# Side-chain replacements in a nanobody against a nuclear transport factor 2 family protein

The target was a protein of the nuclear transport factor 2 family. Its site combined two helical stretches, one largely nonpolar and one rich in charged residues, with neighboring strands and loops.

Target sequence: MSESTTHELAARYIAVWGEADAEQRRAMIQGLWADNGTHVVHPPQELRDAAEALGFPSTTLVAVGYDELETRVARSYDEFVAEGKYIFRSRDNAVRLNDLVKFNWEMVSTADGEVVGGGLEILMLTPDDQIRTDYQFPGL

Starting nanobody sequence: QLQLVESGGGLVQAGGSMRLSCAASGSSIFEIDGWHRQAPGKQRELVAAIGDKSTRYDDSVKGRFTISRDNTKNTVYLQMNSLKVEDTAVYYCARIQYTSKLHRYWGQGTQVTVSS

Numbering runs sequentially along each chain and follows no antibody scheme. All structures and binding outcomes described here were computed, and none came from an experiment.

## Step 1: S54Q

As far as predicted binding went, S54Q was neutral. In the binder's CDR2, S54 had rested against target F56. The longer glutamine kept that contact, reached target P57 and S58, and hydrogen-bonded to the S58 backbone. These additions brought no evident benefit, and the starting design remained the running best.

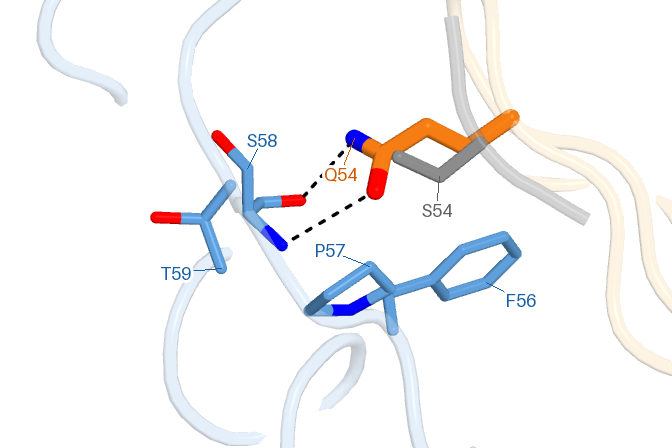
S54Q beside target F56, P57, S58 and T59, with the old side chain gray, the new one orange and target residues blue. Throughout, dashed lines are the polar contacts of just the one model drawn; a bond that most other predictions lack is treated as absent in the text.

## Step 2: I50L

I50L greatly weakened predicted binding and was dropped. Both isoleucine and leucine at this CDR2 position only grazed target F56, but the binder shifted, and its F30 lost contact with target V41 and L61. The different branching may have disturbed the nanobody's own packing and so moved its loops.

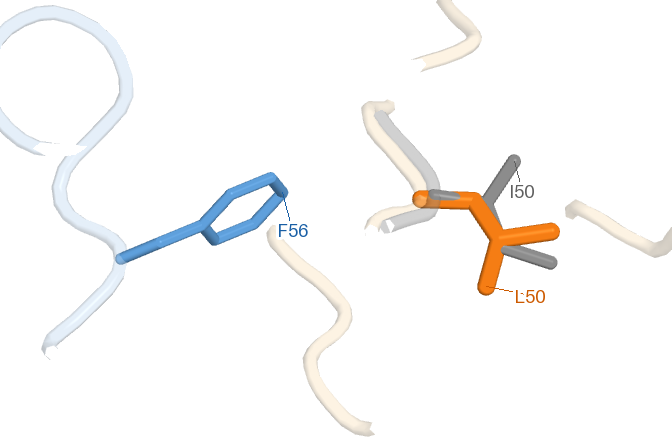
I50L near target F56, with the old binder superimposed on the new pose.

## Step 3: E31D+R95T

With E31D+R95T in place, the target was predicted to be engaged far worse than by the running best. Binder E31 in CDR1 had formed a salt bridge with target R75, which the shorter aspartate scarcely reached. In CDR3, threonine removed a positive charge near R75 but made no lasting contact. The lost bridge was a plausible cause, although the two effects were not separated. Neither replacement was kept.

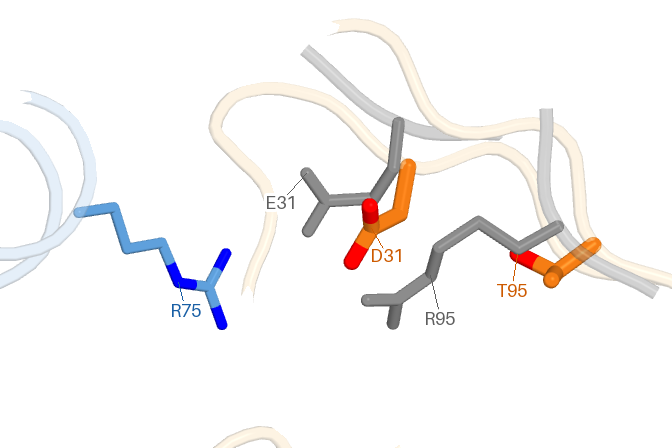
E31D+R95T and target R75.

## Step 4: G51R

The G51R variant, set against the running best, was a stronger predicted binder. Glycine in CDR2 had hardly met target F56. Arginine lay against target A51, F56, T59 and L61 and hydrogen-bonded to the backbone of S58 and T59, apparently filling a vacant space. Binder S28 and I29 also gained hydrogen bonds to target E79. G51R was carried forward.

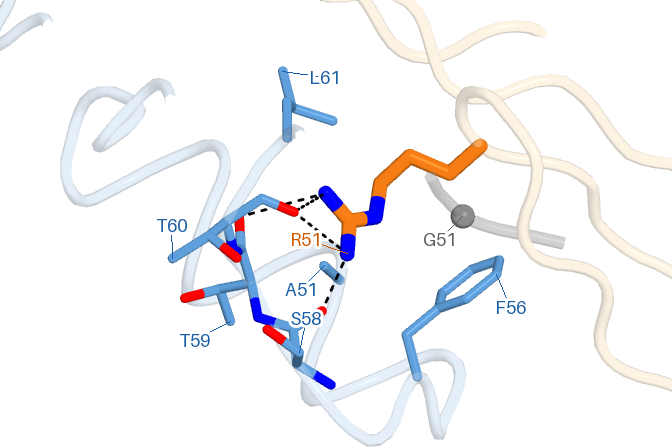
G51R among target A51, F56, S58, T59, T60 and L61.

## Step 5: S54Q

For S54Q, now alongside binder R51, the computed affinity held steady. Glutamine leaned on target F56 just as serine had, without the additional loop contacts of step 1. Serine stayed.

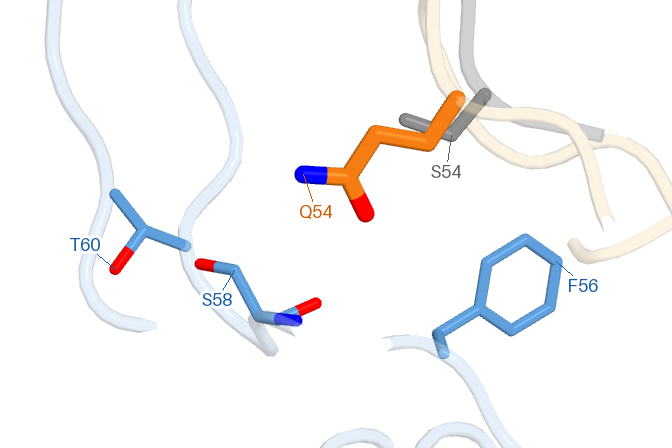
S54Q with target F56, S58 and T60.

## Step 6: R51I

For predicted binding, R51I was detrimental. Isoleucine still touched target F56 and T59 but gave up A51, L61 and the hydrogen bonds to the loop backbone. CDR1 also lost hydrogen bonds to target R75 and E79. A short, branched side chain probably could not span the space, and arginine was retained.

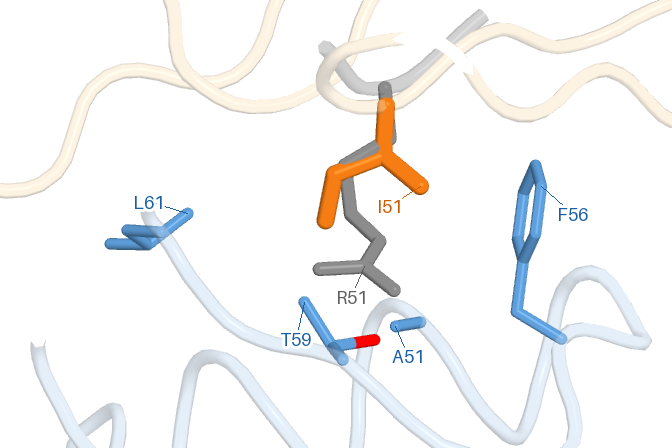
R51I among target A51, F56, T59 and L61, with the old binder superimposed on the new pose.

## Step 7: S54D+S100G

The effect of S54D+S100G on modelled binding was to strengthen it. Aspartate kept the contact with target F56. In CDR3, glycine brushed target E46, where serine had made no consistent contact. Elsewhere, binder R56 gained a hydrogen bond to the backbone of target L54. These small changes did not clearly explain the gain, and neither replacement could be credited alone. Both joined the running best.

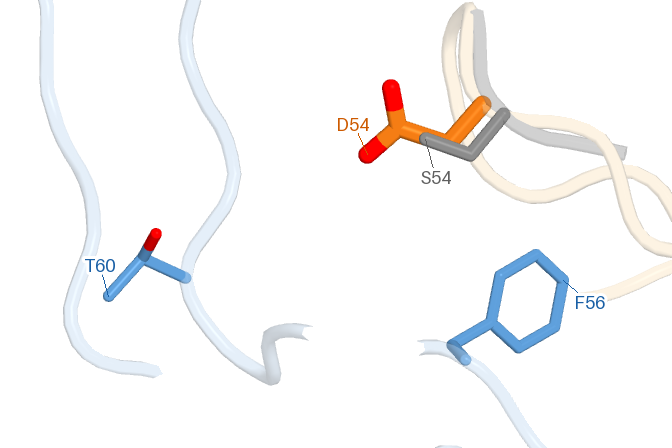
S54D beside target F56 and T60.

## Step 8: E31W

With E31W in place, predicted engagement of the target was worse than for the running best. Tryptophan found nonpolar contacts on target L47 and L61 but gave up the salt bridge to R75, while binder S28 lost its hydrogen bonds to target R75 and E79. Together with step 3, this suggested that position 31 needed a negative charge with enough reach. Glutamate was kept.

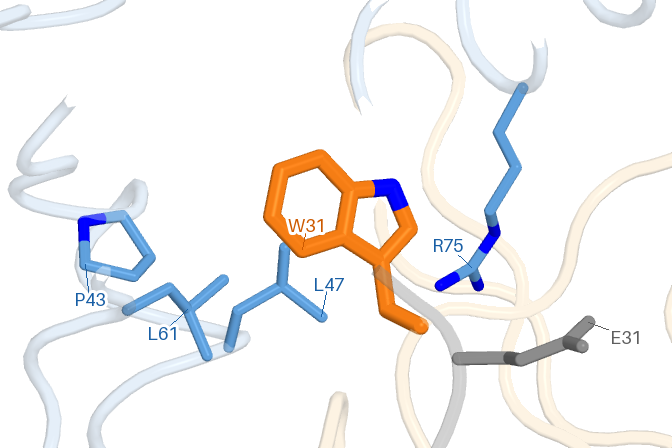
E31W with target P43, L47, L61 and R75.

## Step 9: S28G

Compared with the running best, the S28G variant was a weaker predicted binder and was set aside. Glycine preserved the backbone hydrogen bond to target R75 but had no hydroxyl to offer E79, and binder I29 lost its own backbone bond to E79. Glycine may have loosened CDR1 as well as removing a side-chain contact.

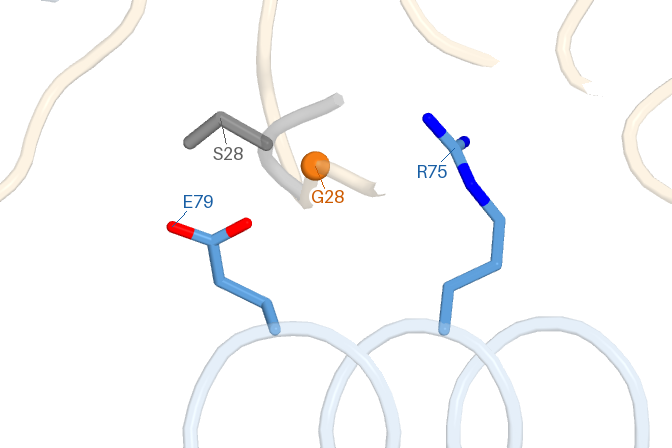
S28G next to target R75 and E79.

## Step 10: K53N

For the K53N variant, predicted affinity was essentially unchanged. Binder K53 in CDR2 had formed a salt bridge with target E68 and a hydrogen bond to the V62 backbone. Asparagine hydrogen-bonded to E68 instead, suggesting that a neutral polar partner could serve here. The running best kept lysine.

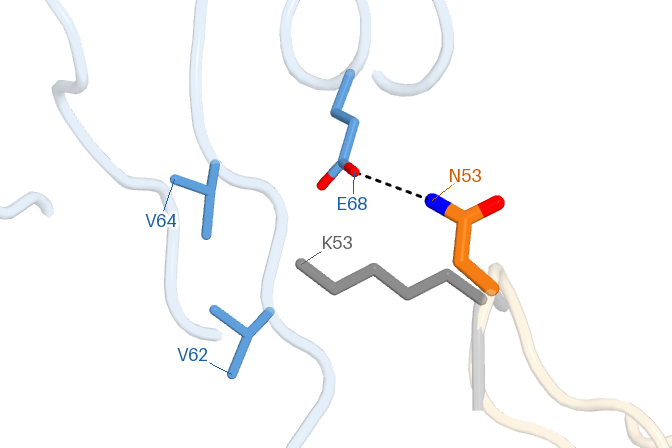
K53N near target V62, V64 and E68.

## Step 11: D54E

In terms of modelled binding, D54E was detrimental. Both acids lay against target F56, but with the longer one, binder K53 and R56 lost their hydrogen bonds to the backbone of target V62 and L54, respectively. Binder D52 gained one to V62. CDR2 may have settled less favorably, though the direct contact gave no explanation. Aspartate stayed.

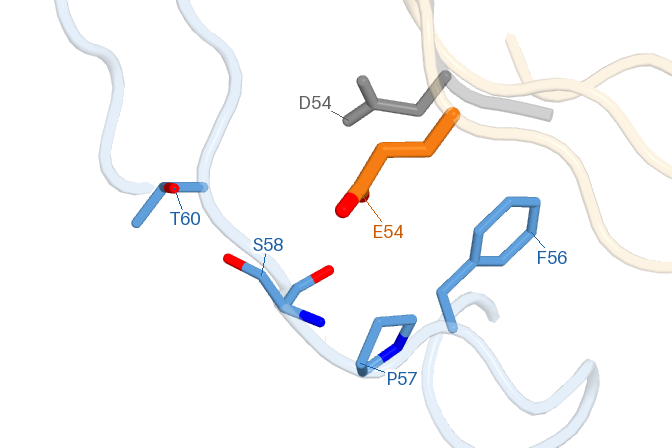
D54E beside target F56, P57, S58 and T60.

## Step 12: S28H

S28H left predicted binding as it was and was not adopted. Histidine reproduced serine's hydrogen bonds to target R75 and E79 and also rested against E79. The position appeared to have room for a larger side chain.

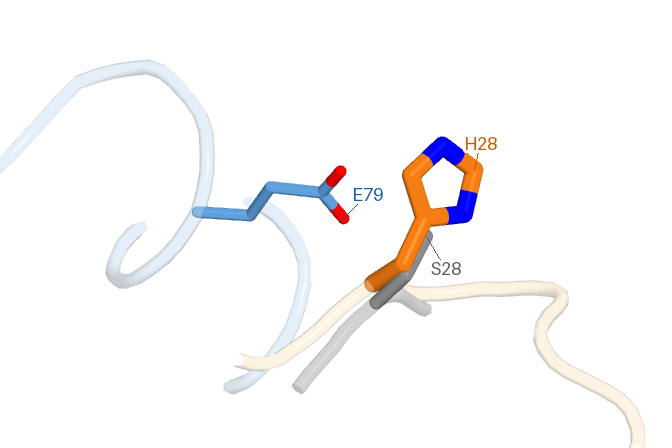
S28H and target E79.

## Step 13: G100K

With G100K, the target was expected to be bound less well than by the running best. Glycine had only skimmed target E46, whereas lysine reached target V116, outside the main site. Meanwhile, binder S28 lost its hydrogen bonds to target R75 and E79, so accommodating lysine in CDR3 may have come at the expense of CDR1. Glycine was retained.

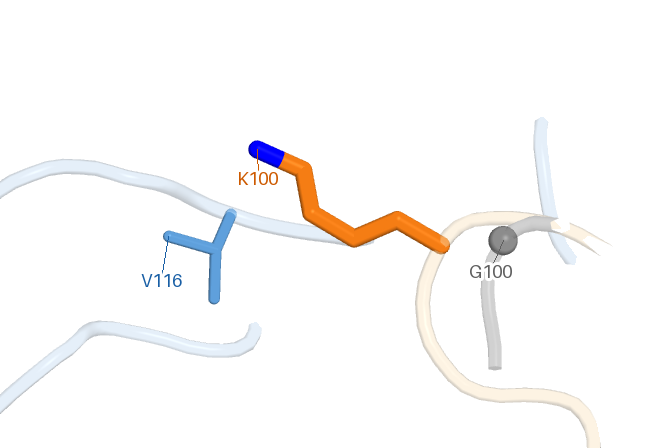
G100K and target V116.

## Step 14: R51F

Set against the running best, the R51F variant was predicted to be a stronger binder. Phenylalanine gave up arginine's hydrogen bonds to the target loop backbone, yet kept the contacts with target A51, F56, T59 and L61 and added L47. Binder F30 also gained contacts with target P43, P44 and L47. A broad aromatic ring probably suited this mostly nonpolar hollow better than charged arginine or the smaller isoleucine. R51F was carried forward.

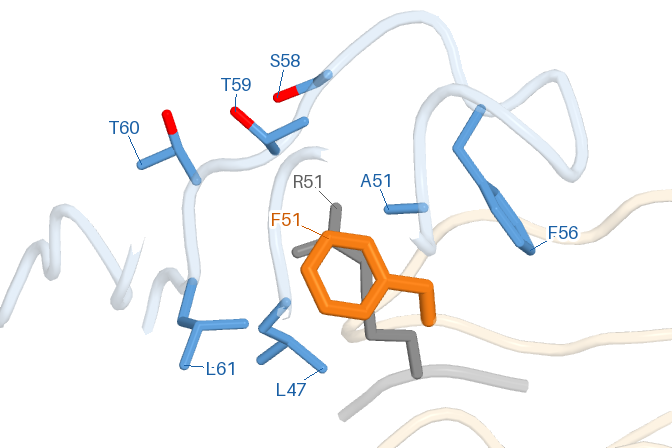
R51F among target L47, A51, F56, S58, T59, T60 and L61.

## Step 15: D54R

For the D54R variant, modelled affinity held steady. Arginine maintained the contact with target F56, extended to S58 and hydrogen-bonded to the T60 backbone. Tolerance of this reversal argued against a need for negative charge at binder position 54. The running best was unchanged.

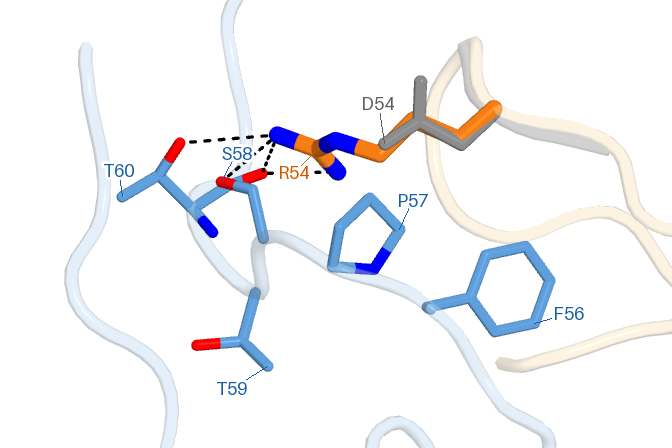
D54R along target F56, P57, S58, T59 and T60.

## Step 16: S27N+F51Y

As far as computed binding was concerned, S27N+F51Y was neutral. Asparagine in CDR1 stayed against target R75 and added a hydrogen bond to D78. Tyrosine preserved phenylalanine's packing and bonded to the backbone of target T59. Binder S28 and K53, however, lost hydrogen bonds to target E79 and V62, respectively, which may have offset the additions. Neither replacement was kept.

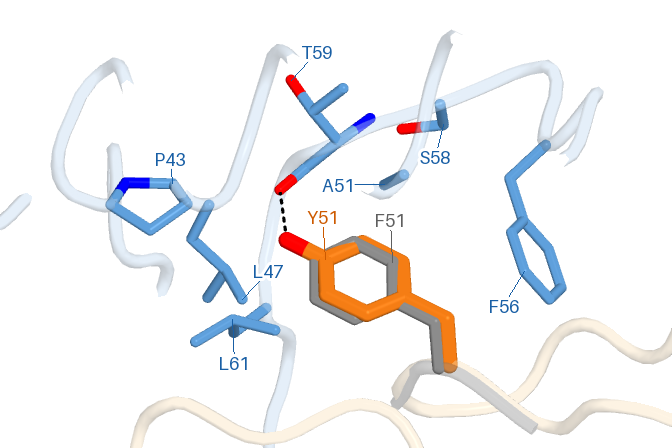
F51Y among target P43, L47, A51, F56, S58, T59 and L61.

## Step 17: D54S+G100N

D54S+G100N made no appreciable difference to predicted binding and was not carried forward. Serine met target F56 as aspartate had, and asparagine found no stable partner in place of glycine's faint contact with target E46. With binder F51 present, the particular pair introduced in step 7 therefore seemed replaceable.

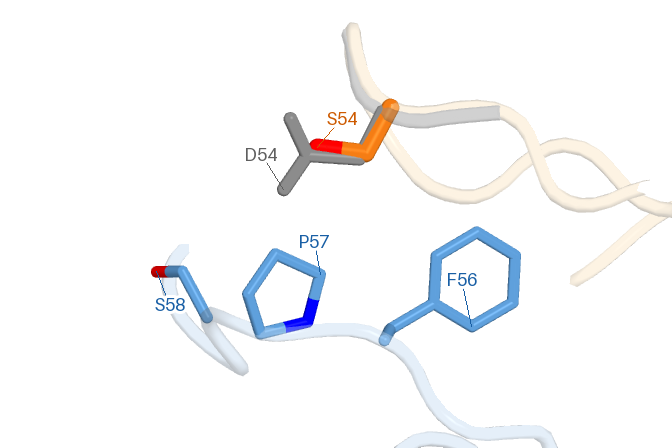
D54S beside target F56, P57 and S58.

## Step 18: S28F

With S28F in place, the target was predicted to be engaged about as well as by the running best. Phenylalanine kept the backbone hydrogen bond to target R75 and exchanged serine's bond to E79 for packing along R75, S76, E79 and F80. That packing may have supplied the compensation that glycine could not. Serine was retained.

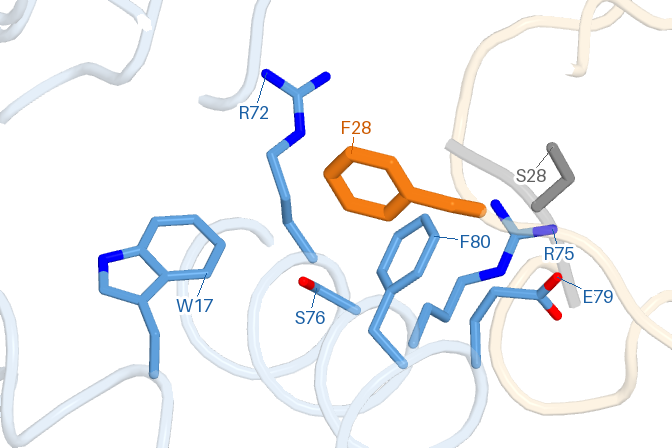
S28F with target W17, R72, R75, S76, E79 and F80.

## The resulting design and the target's preferences

The best design overall came from step 14 and differed from the start by G51F+S54D+S100G. It was predicted to bind far better than the starting nanobody, and its interface was modelled with confidence.

Final nanobody sequence: QLQLVESGGGLVQAGGSMRLSCAASGSSIFEIDGWHRQAPGKQRELVAAIFDKDTRYDDSVKGRFTISRDNTKNTVYLQMNSLKVEDTAVYYCARIQYTGKLHRYWGQGTQVTVSS

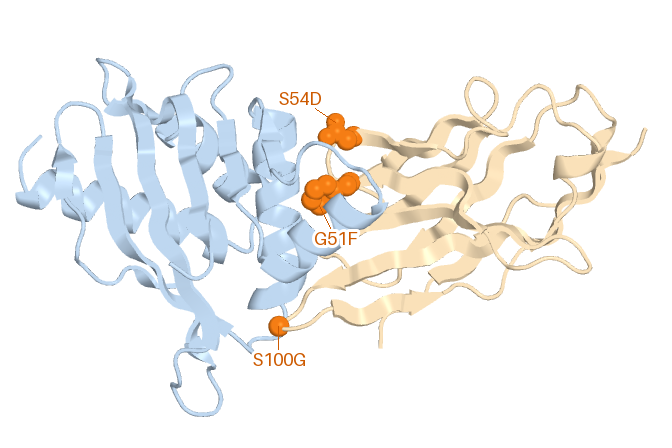
The whole final complex, with the target pale blue, the binder pale orange and the side chains that differ from the start as orange spheres.

The predictions favored a large side chain at binder position 51, preferably aromatic, against target L47, A51, F56, T59 and L61. Binder F30 and I32 extended this nonpolar surface, while Y98 and L102 covered the region around target E46 and binder R56 lay on target G55 and F56. These supporting residues were never varied.

Along the charged helix, the predictions favored glutamate at binder position 31, paired with target R75, and a side chain at position 28 able to meet target E79 by hydrogen bonding or packing. Binder position 53 accepted lysine or asparagine opposite target E68. Position 54 tolerated several polar residues, and extra hydrogen bonds there brought no predicted gain.

The replacements to avoid, by these predictions, were leucine at binder position 50, isoleucine at 51, glycine at 28, glutamate at 54, lysine at 100, and those that broke the salt bridge between binder E31 and target R75.